# Point mutations in a nanobody against a HAD family phosphatase

Target, a HAD family phosphatase from Actinomycetota (possibly a single domain of it): MRALLIDMDGTLVETETRWWQAEIDVMQKHGSTWDIDDQNLAIGGPLSAVVDYMADKSKTEAENIYQELVDSMYKSFTEVAPELQPGWSDILNQAKKSDLQIALVTASNRLLAEALLKSSNLEKHFDVVVASDDLPRTKPHPDPYLHAAKLLGVEVLDCLVFEDSNTGVTSSLAAKMPTIALPGRVLLDERRGMKILQTLKGMNLQDLEKIHKELVKEWQDH

Starting nanobody (VHH), the initial lead: QVQLVESGGGLVQAGGSLRLSCAASESISSFYAMGWFRQAPGPEREFVATINFRFGSTYYRNSVKGRFTISRDNAKNTVYLQMNNMKPEDTAVYYCAAGLGFQRRSPAAFAYWGQGTQVTVSS

Backbone model:
């Protein structure tokens, strides 16, 4: 195990409630509502589909909706740092004392990723950041994770990916990378090459190394 | 298009000091980060130091920490590496590098490279 590749929203940090509030605030600005039924129609799709649905409902240009969401989230992250999910403080501090390389691989754009890293004082833990606007294809395509491995100079099976979503897990498994899934509100199906954990609380690098070795064997089985 | 030119290399006795300069052909504020790497006889370029312009952070290889200092002069479009208390193991070709994305120590993440300058530390 030579690298950790960590998803941001819902994996490293809790941000779901903030996205929900940003969507409400943007729709309200345009004289529209955004309730649980609207969110349920959008929750299964990428940010672009959420933006398109918001734009259609509010009769506002999609680019304006997107920019207002980004502005709202940027303000939210700069005013109050998002909370780390349980266990990350210990793992990141242990990795700092090792040769382990760490990438942030996020569906958020570079502006939001940098705002989060700055407000949380986390930038010192990461060797590479891959944001959604760095590549033409985002999750669920393998490209973000393959690009992160390339930038780190590591092989696919040297990586351990951390994800919370079906879209994110599909991306990492398409990259043929050992994956730990940390589900939030969405149920995740068991899939070959990944392990579902409820929390990283109490985990150390030796525990992660053991899981990684088990998952590498699954990728190599006939 | 982007050009990085290293200078200040040469011969120094153990315990001595050198200052390397890396002049960029355009504003260094257009880069995300710049850094120094070195290659002794062997296959790999070794991370030495990086300055991140967005966060204002500096990073050092453990073996040079406290002896080497990376710094910048925006007006001259130049990044420096001050190397103090030099050791024979510091002997290498030193390369300046620049990148457009978030990077700290991986040479694969840097897009632009200088031609290198030789540093030799005699015992």
């Amino acid at each position: 195990m030579r690298a950790l590749l960590i998803d941001m929203d819902g994996t490293l940090v809790e941000t779901e409630t903030r996205w929900w509030q940003a969507e409400i605030d943007v729709m309200q600005k345009h004289g529209s509502t955004w309730d649980i039924d609207d969110q349920n129609l959008a929750i299964g799709g990428p940010l672009s589909a959420v933006v398109d649905y918001m734009a259609d409902k509010s009769k506002t240009e999609a680019e304006n909706i997107y920019q207002e969401l980004v502005d709202s989230m940027y303000k939210s992250f700069t005013e109050v740092a998002p909370e780390l999910q349980p266990g990350w403080s210990d793992i990141l501090n242990q990795a700092k004392k090792s040769d382990l390389q760490i990438a942030l691989v996020t569906a958020s754009n570079r502006l939001l990723a940098e705002a989060l890293l700055k407000s949380s004082n986390l930038e010192k833990h990461f060797d590479v950041v891959v944001a959604s606007d760095d590549l033409p294809r985002t999750k669920p395509h393998p490209d973000p994770y393959l690009h992160a491995a390339k930038l780190l100079g590591v092989e696919v099976l040297d990586c351990l990916v951390f994800e919370d979503s079906n879209t994110g897990v599909t991306s990492s498994l398409a990259a043929k990378m050992p994956t730990i899934a940390l589900p939030g509100r969405v149920l995740l199906d068991e899939r070959r090459g990944m392990k579902i954990l409820q929390t990283l609380k109490g985990m150390n690098l030796q525990d992660l190394e053991k899981i990684h070795k088990e998952l590498v064997k699954e990728w190599q089985d006939h | 298009q982007v050009q990085l030119v290293e200078s200040g290399g040469g011969l120094v006795q153990a315990g001595g000091s050198l200052r390397l300069s890396c002049a960029a052909s355009e504003s260094i504020s257009s880069f995300y980060a710049m850094g120094w790497f070195r290659q002794a006889p062997g296959p790999e370029r070794e991370f030495v130091a990086t300055i991140n312009f967005r966060f204002g952070s500096t990073y050092y290889r453990n073996s040079v920490k406290g002896r080497f200092t990376i710094s910048r002069d925006n007006a001259k479009n130049t990044v420096y590496l001050q190397m103090n208390n030099m050791k024979p193991e510091d002997t290498a070709v030193y390369y300046c590098a620049a990148g457009l994305g978030f990077q700290r120590r991986s040479p694969a993440a840097f897009a632009y490279w200088g031609q290198g300058t030789q540093v030799t530390v005699s015992s």

The target site comprised a helical stretch bearing R110, E114, L117 and K118, the segment from E123 to V129, and flanking patches at S98 to Q101 and K150 to G153. It mixed charged side chains with hydrophobic ones and accessible backbone. Numbering is sequential along each chain and follows no antibody scheme.

All structures and outcomes here were predicted computationally, and none was tested experimentally.

## 1. F102A

Binder F102, in CDR3, lay against target E123, F126, D127, V128 and V129. The model suggested that F102A left affinity far lower than the current lead's. No reliable pose emerged, probably because a methyl group could not fill the space the ring had occupied.

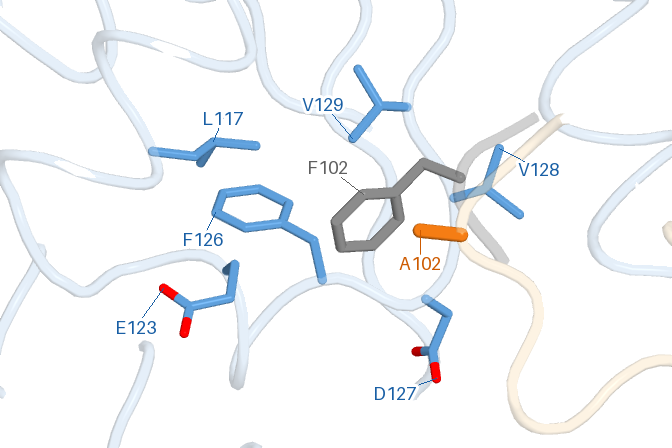
F102A overlaid on the earlier pose, with the old side chain gray, the new one orange, and target L117, E123 and F126 to V129 blue. Here and below, any dashes link polar atoms that lie close in one sampled model; some don't hold up in repeat predictions, and the text doesn't count them.

## 2. F55T

In CDR2, binder F55 rested on target E114, L117, K118 and E123. With F55T, the nanobody ranked far below the current lead in predicted binding and could not be placed with confidence. Threonine was likely too small and polar to cover L117 and the aliphatic stems of its charged neighbors.

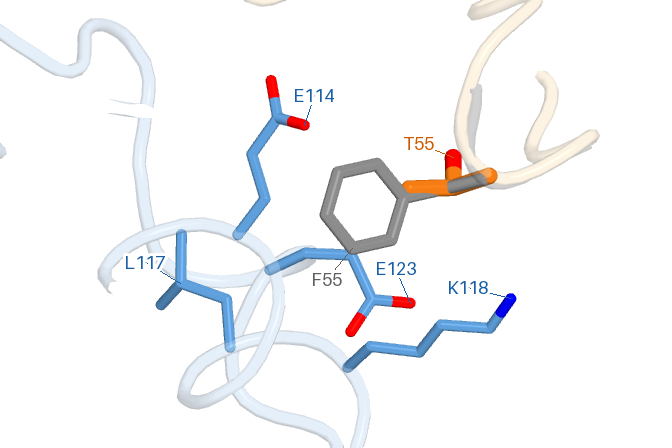
F55T overlaid on the earlier pose, with target E114, L117, K118 and E123.

## 3. R54F

Binder R54, in CDR2, formed a salt bridge with target E114 while sitting near the like-charged R110. Were R54F adopted, the target was expected to be held more weakly than by the current lead. The pose was uncertain. Losing the salt bridge presumably outweighed any relief from repulsion.

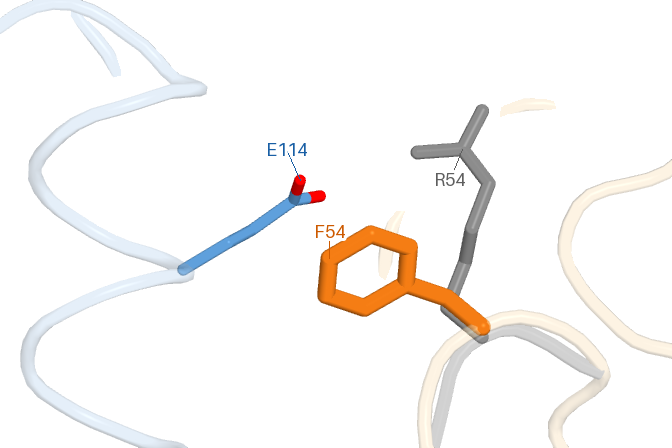
R54F beside target E114.

## 4. F102W

This mutation enlarged the CDR3 ring that contacted target E123 and F126 to V129. Predicted binding after F102W deteriorated sharply relative to the current lead, and no dependable pose was found. Tryptophan preserved aromatic character, so its bulk or shape may have been the obstacle.

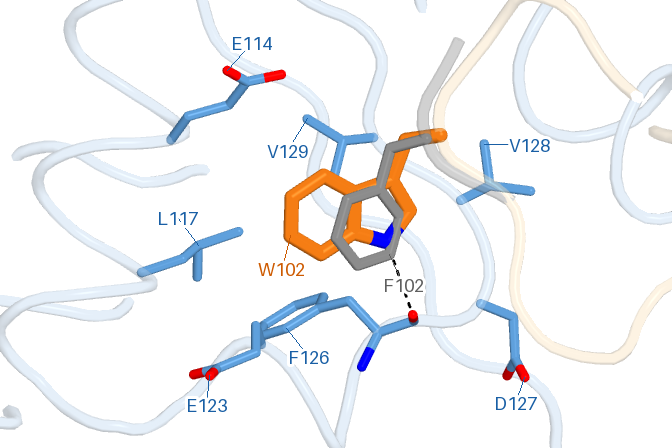
F102W among target E114, L117, E123 and F126 to V129.

## 5. Y32H

Binder Y32, in CDR1, leaned on target E114 and hydrogen-bonded to it. Against Y32H, the current lead was predicted to be much the better binder. The mutant's contacts could not be assigned, but a smaller, more polar ring may have suited the local packing poorly.

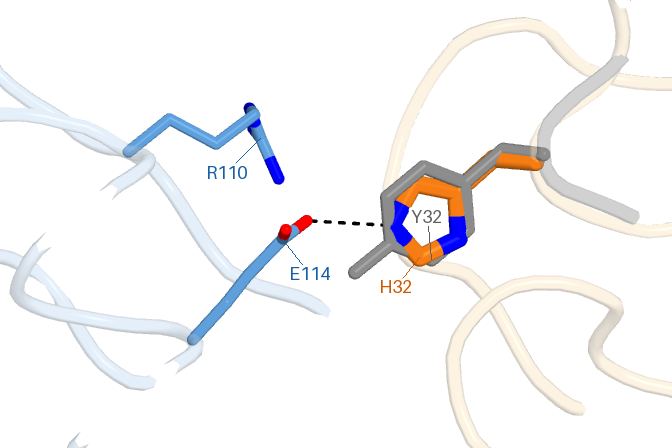
Y32H with target R110 and E114.

## 6. Y59G

Binder Y59, in CDR2, only grazed target E123. As a result of Y59G, computed affinity fell far below the current lead's, with no trustworthy pose. That faint contact did not explain the loss. The tyrosine may have supported the nanobody's own structure, which flexible glycine could have loosened.

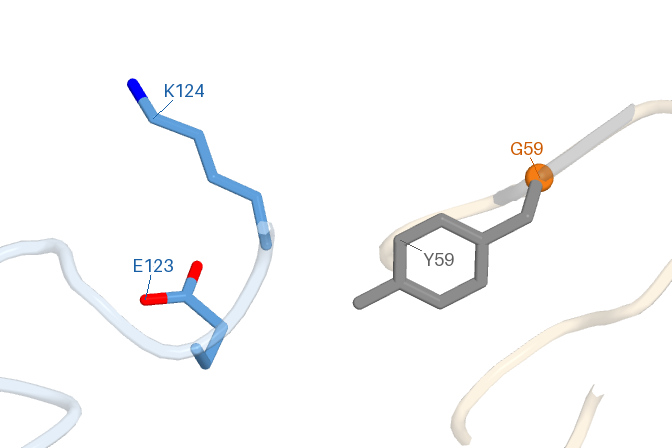
Y59G superimposed on the earlier pose, with target E123 and K124.

## 7. R105K

Binder R105, in CDR3, packed against target D127, formed a salt bridge with it and hydrogen-bonded to the backbone of target L100. The model suggested that R105K left affinity lower than the current lead's. Its placement was uncertain. Lysine kept the charge but probably could not engage both partners as arginine's broad guanidinium group had.

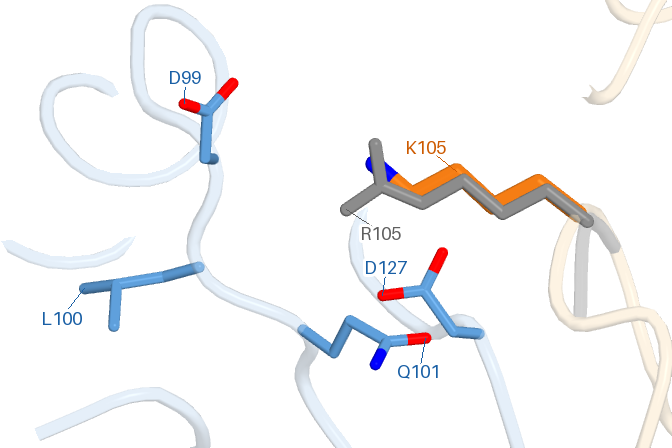
R105K with target D99, L100, Q101 and D127.

## 8. F102L

Leucine replaced the CDR3 phenylalanine seated against target E123 and F126 to V129. With F102L, the nanobody ranked far beneath the current lead in modelled binding and had no convincing pose. Hydrophobicity alone seemed insufficient, since branched leucine lacked the ring's flat face.

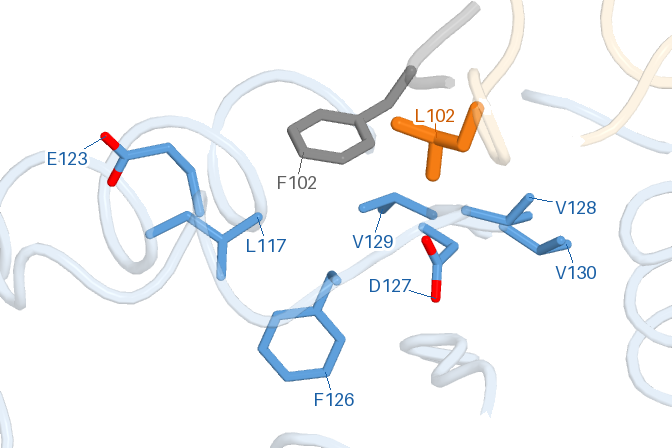
F102L overlaid on the earlier pose, with target L117, E123 and F126 to V130.

## 9. L100K

Binder L100, in CDR3, hydrogen-bonded through its backbone to target R110. With L100K adopted, the target was predicted to be held more tightly, and this mutant became the current lead.

K100 only brushed R110. Elsewhere, binder R104 gained a hydrogen bond to the backbone of target F126, and binder R54 no longer sat close to R110. The benefit may therefore have been indirect, through a shift that eased repulsion and improved backbone bonding.

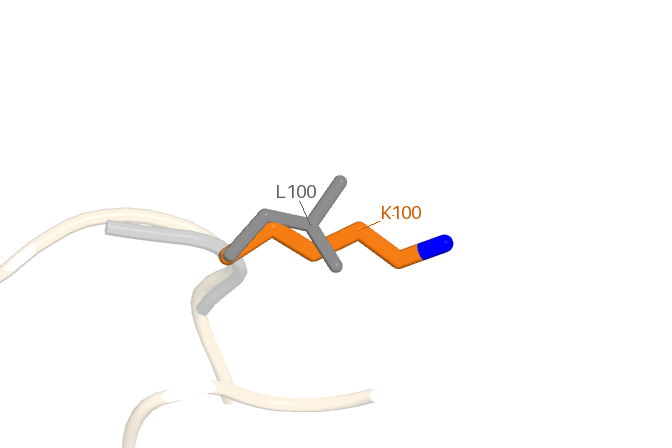
L100K, with no target residue near enough to be drawn.

## 10. A108L

In the L100K lead, CDR3 residue A108 nestled against target L151. Modelled binding after A108L deteriorated.

The leucine made only glancing contact with target K150, L151 and G153. Binder S106 lost its packing against target L152, and binder R104 traded its hydrogen bond to the F126 backbone for one to the K124 backbone. The added bulk probably nudged CDR3 out of a close fit.

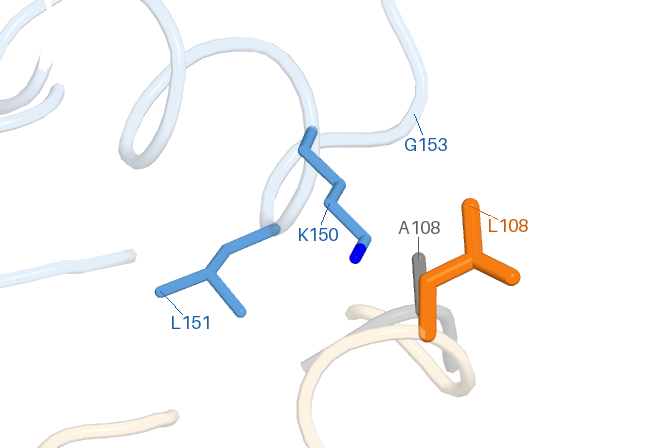
A108L with target K150, L151 and G153.

## 11. A109L

Binder A109, in CDR3, touched target L151 and shared a backbone-to-backbone hydrogen bond with it. Compared with A109L, the current lead was expected to be by far the better binder. No reliable pose resulted, perhaps because leucine kept the two backbones from approaching each other.

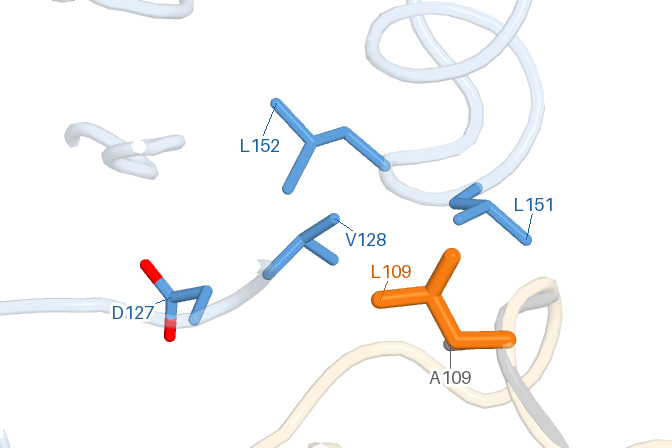
A109L superimposed on the earlier pose, with target D127, V128, L151 and L152.

## 12. F55S

Serine replaced the CDR2 ring that covered target E114, L117, K118 and E123. As a result of F55S, predicted affinity dropped steeply from the current lead's, and the pose was unresolved. As with threonine, a small hydroxyl-bearing side chain apparently could not replace a broad nonpolar surface.

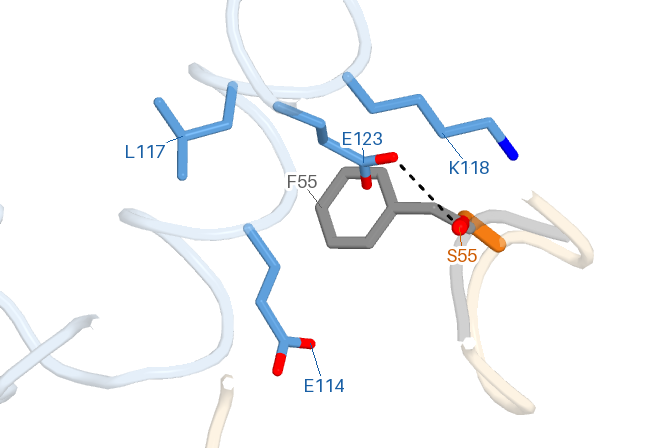
F55S with target E114, L117, K118 and E123.

## 13. S106K

Binder S106, in CDR3, hydrogen-bonded to the backbones of target L151 and L152 and lay against L152. The model suggested that S106K left affinity much lower than the current lead's. The mutant could not be positioned reliably. Lysine was probably too long to reproduce serine's close-range bonds.

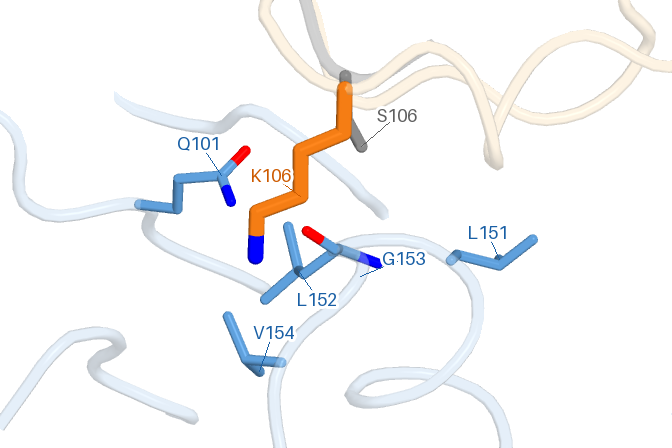
S106K overlaid on the earlier pose, with target Q101 and L151 to V154.

## 14. Y32F

In the current lead, CDR1 residue Y32 packed against target R110 and E114 and hydrogen-bonded to E114. With Y32F, the nanobody ranked far higher in predicted binding and became the current lead, retaining L100K.

F32 barely reached E114. However, binder R54 gained packing against target E114, binder F102 reached target L117, and binder R104 hydrogen-bonded to the target K124 backbone, while binder S57 lost a hydrogen bond to target E123. Removing the hydroxyl may have let the neighboring loops settle better. Together with Y32H, this suggested that the six-membered ring mattered and its polar group was dispensable.

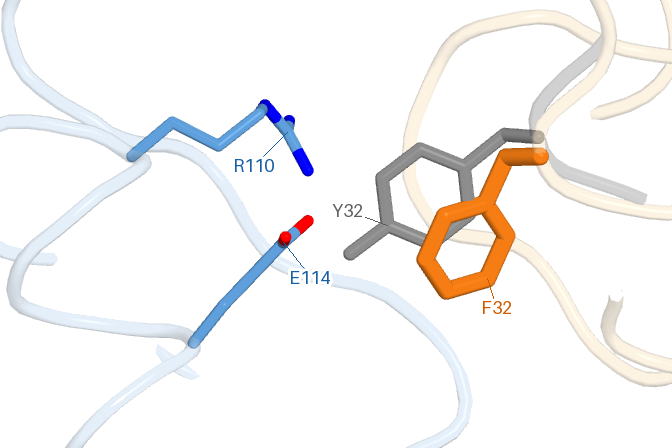
Y32F with target R110 and E114.

## 15. F102I

Binder F102 now contacted target L117 as well as E123 and F126 to V129. Were F102I adopted, the target was predicted to be held far more weakly than by the current lead. No credible pose emerged. Like leucine, isoleucine probably had the wrong shape to replace a flat ring.

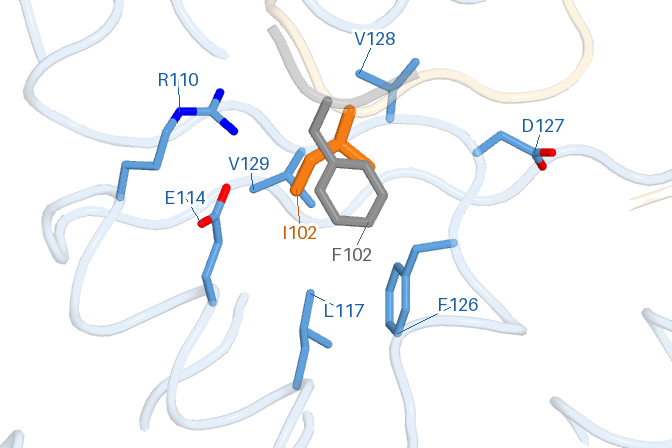
F102I superimposed on the earlier pose, with target R110, E114, L117 and F126 to V129.

## 16. G101D

Binder G101, in CDR3, made marginal contact with target R110. Computed binding after G101D deteriorated greatly relative to the current lead. Without a dependable pose, the contacts offered no explanation. The loop may have needed glycine's small size or backbone freedom to position the adjacent F102.

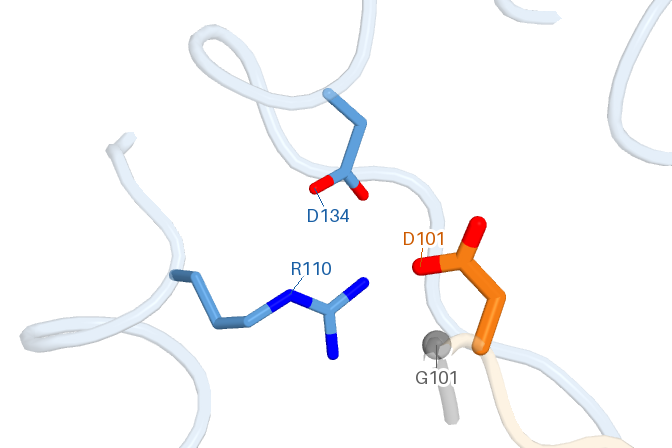
G101D overlaid on the earlier pose, with target R110 and D134.

## The final design and what the target favored

Best design overall: QVQLVESGGGLVQAGGSLRLSCAASESISSFFAMGWFRQAPGPEREFVATINFRFGSTYYRNSVKGRFTISRDNAKNTVYLQMNNMKPEDTAVYYCAAGKGFQRRSPAAFAYWGQGTQVTVSS

It carried L100K and Y32F and ranked far above the starting nanobody in predicted binding, although its interface was modelled with only moderate confidence.

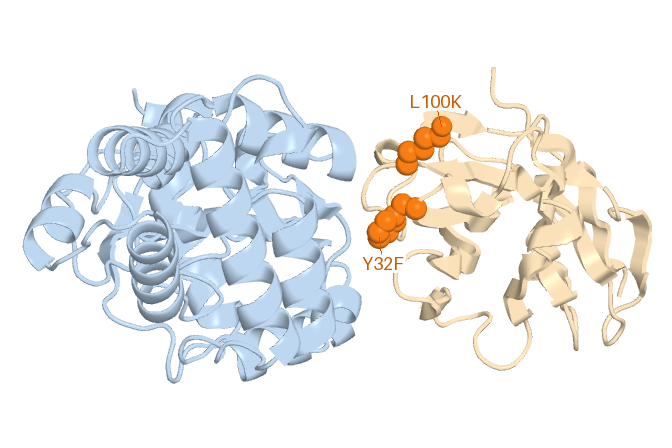
The final complex, with the target pale blue, the binder pale orange and the mutated side chains F32 and K100 as orange spheres.

The predictions favored phenylalanine at binder positions 55 and 102, the first covering target E114, L117, K118 and E123, the second spanning L117, E123 and F126 to V129. Small polar residues fared badly at 55, as did smaller, larger and branched replacements at 102.

Around those rings, they favored binder arginines at 54 and 105, paired with target E114 and D127. Binder R104 bonded to the target backbone but was never varied. Near target L151 and L152, the model preferred small binder residues, with serine at 106 and alanine at 108 and 109, and penalized added bulk.

At the margins, the predictions favored binder F32 and K100, both apparently acting through contacts made by other residues. They argued against histidine at 32, glycine in place of Y59 and aspartate in place of G101, so even positions with little target contact were not free to vary.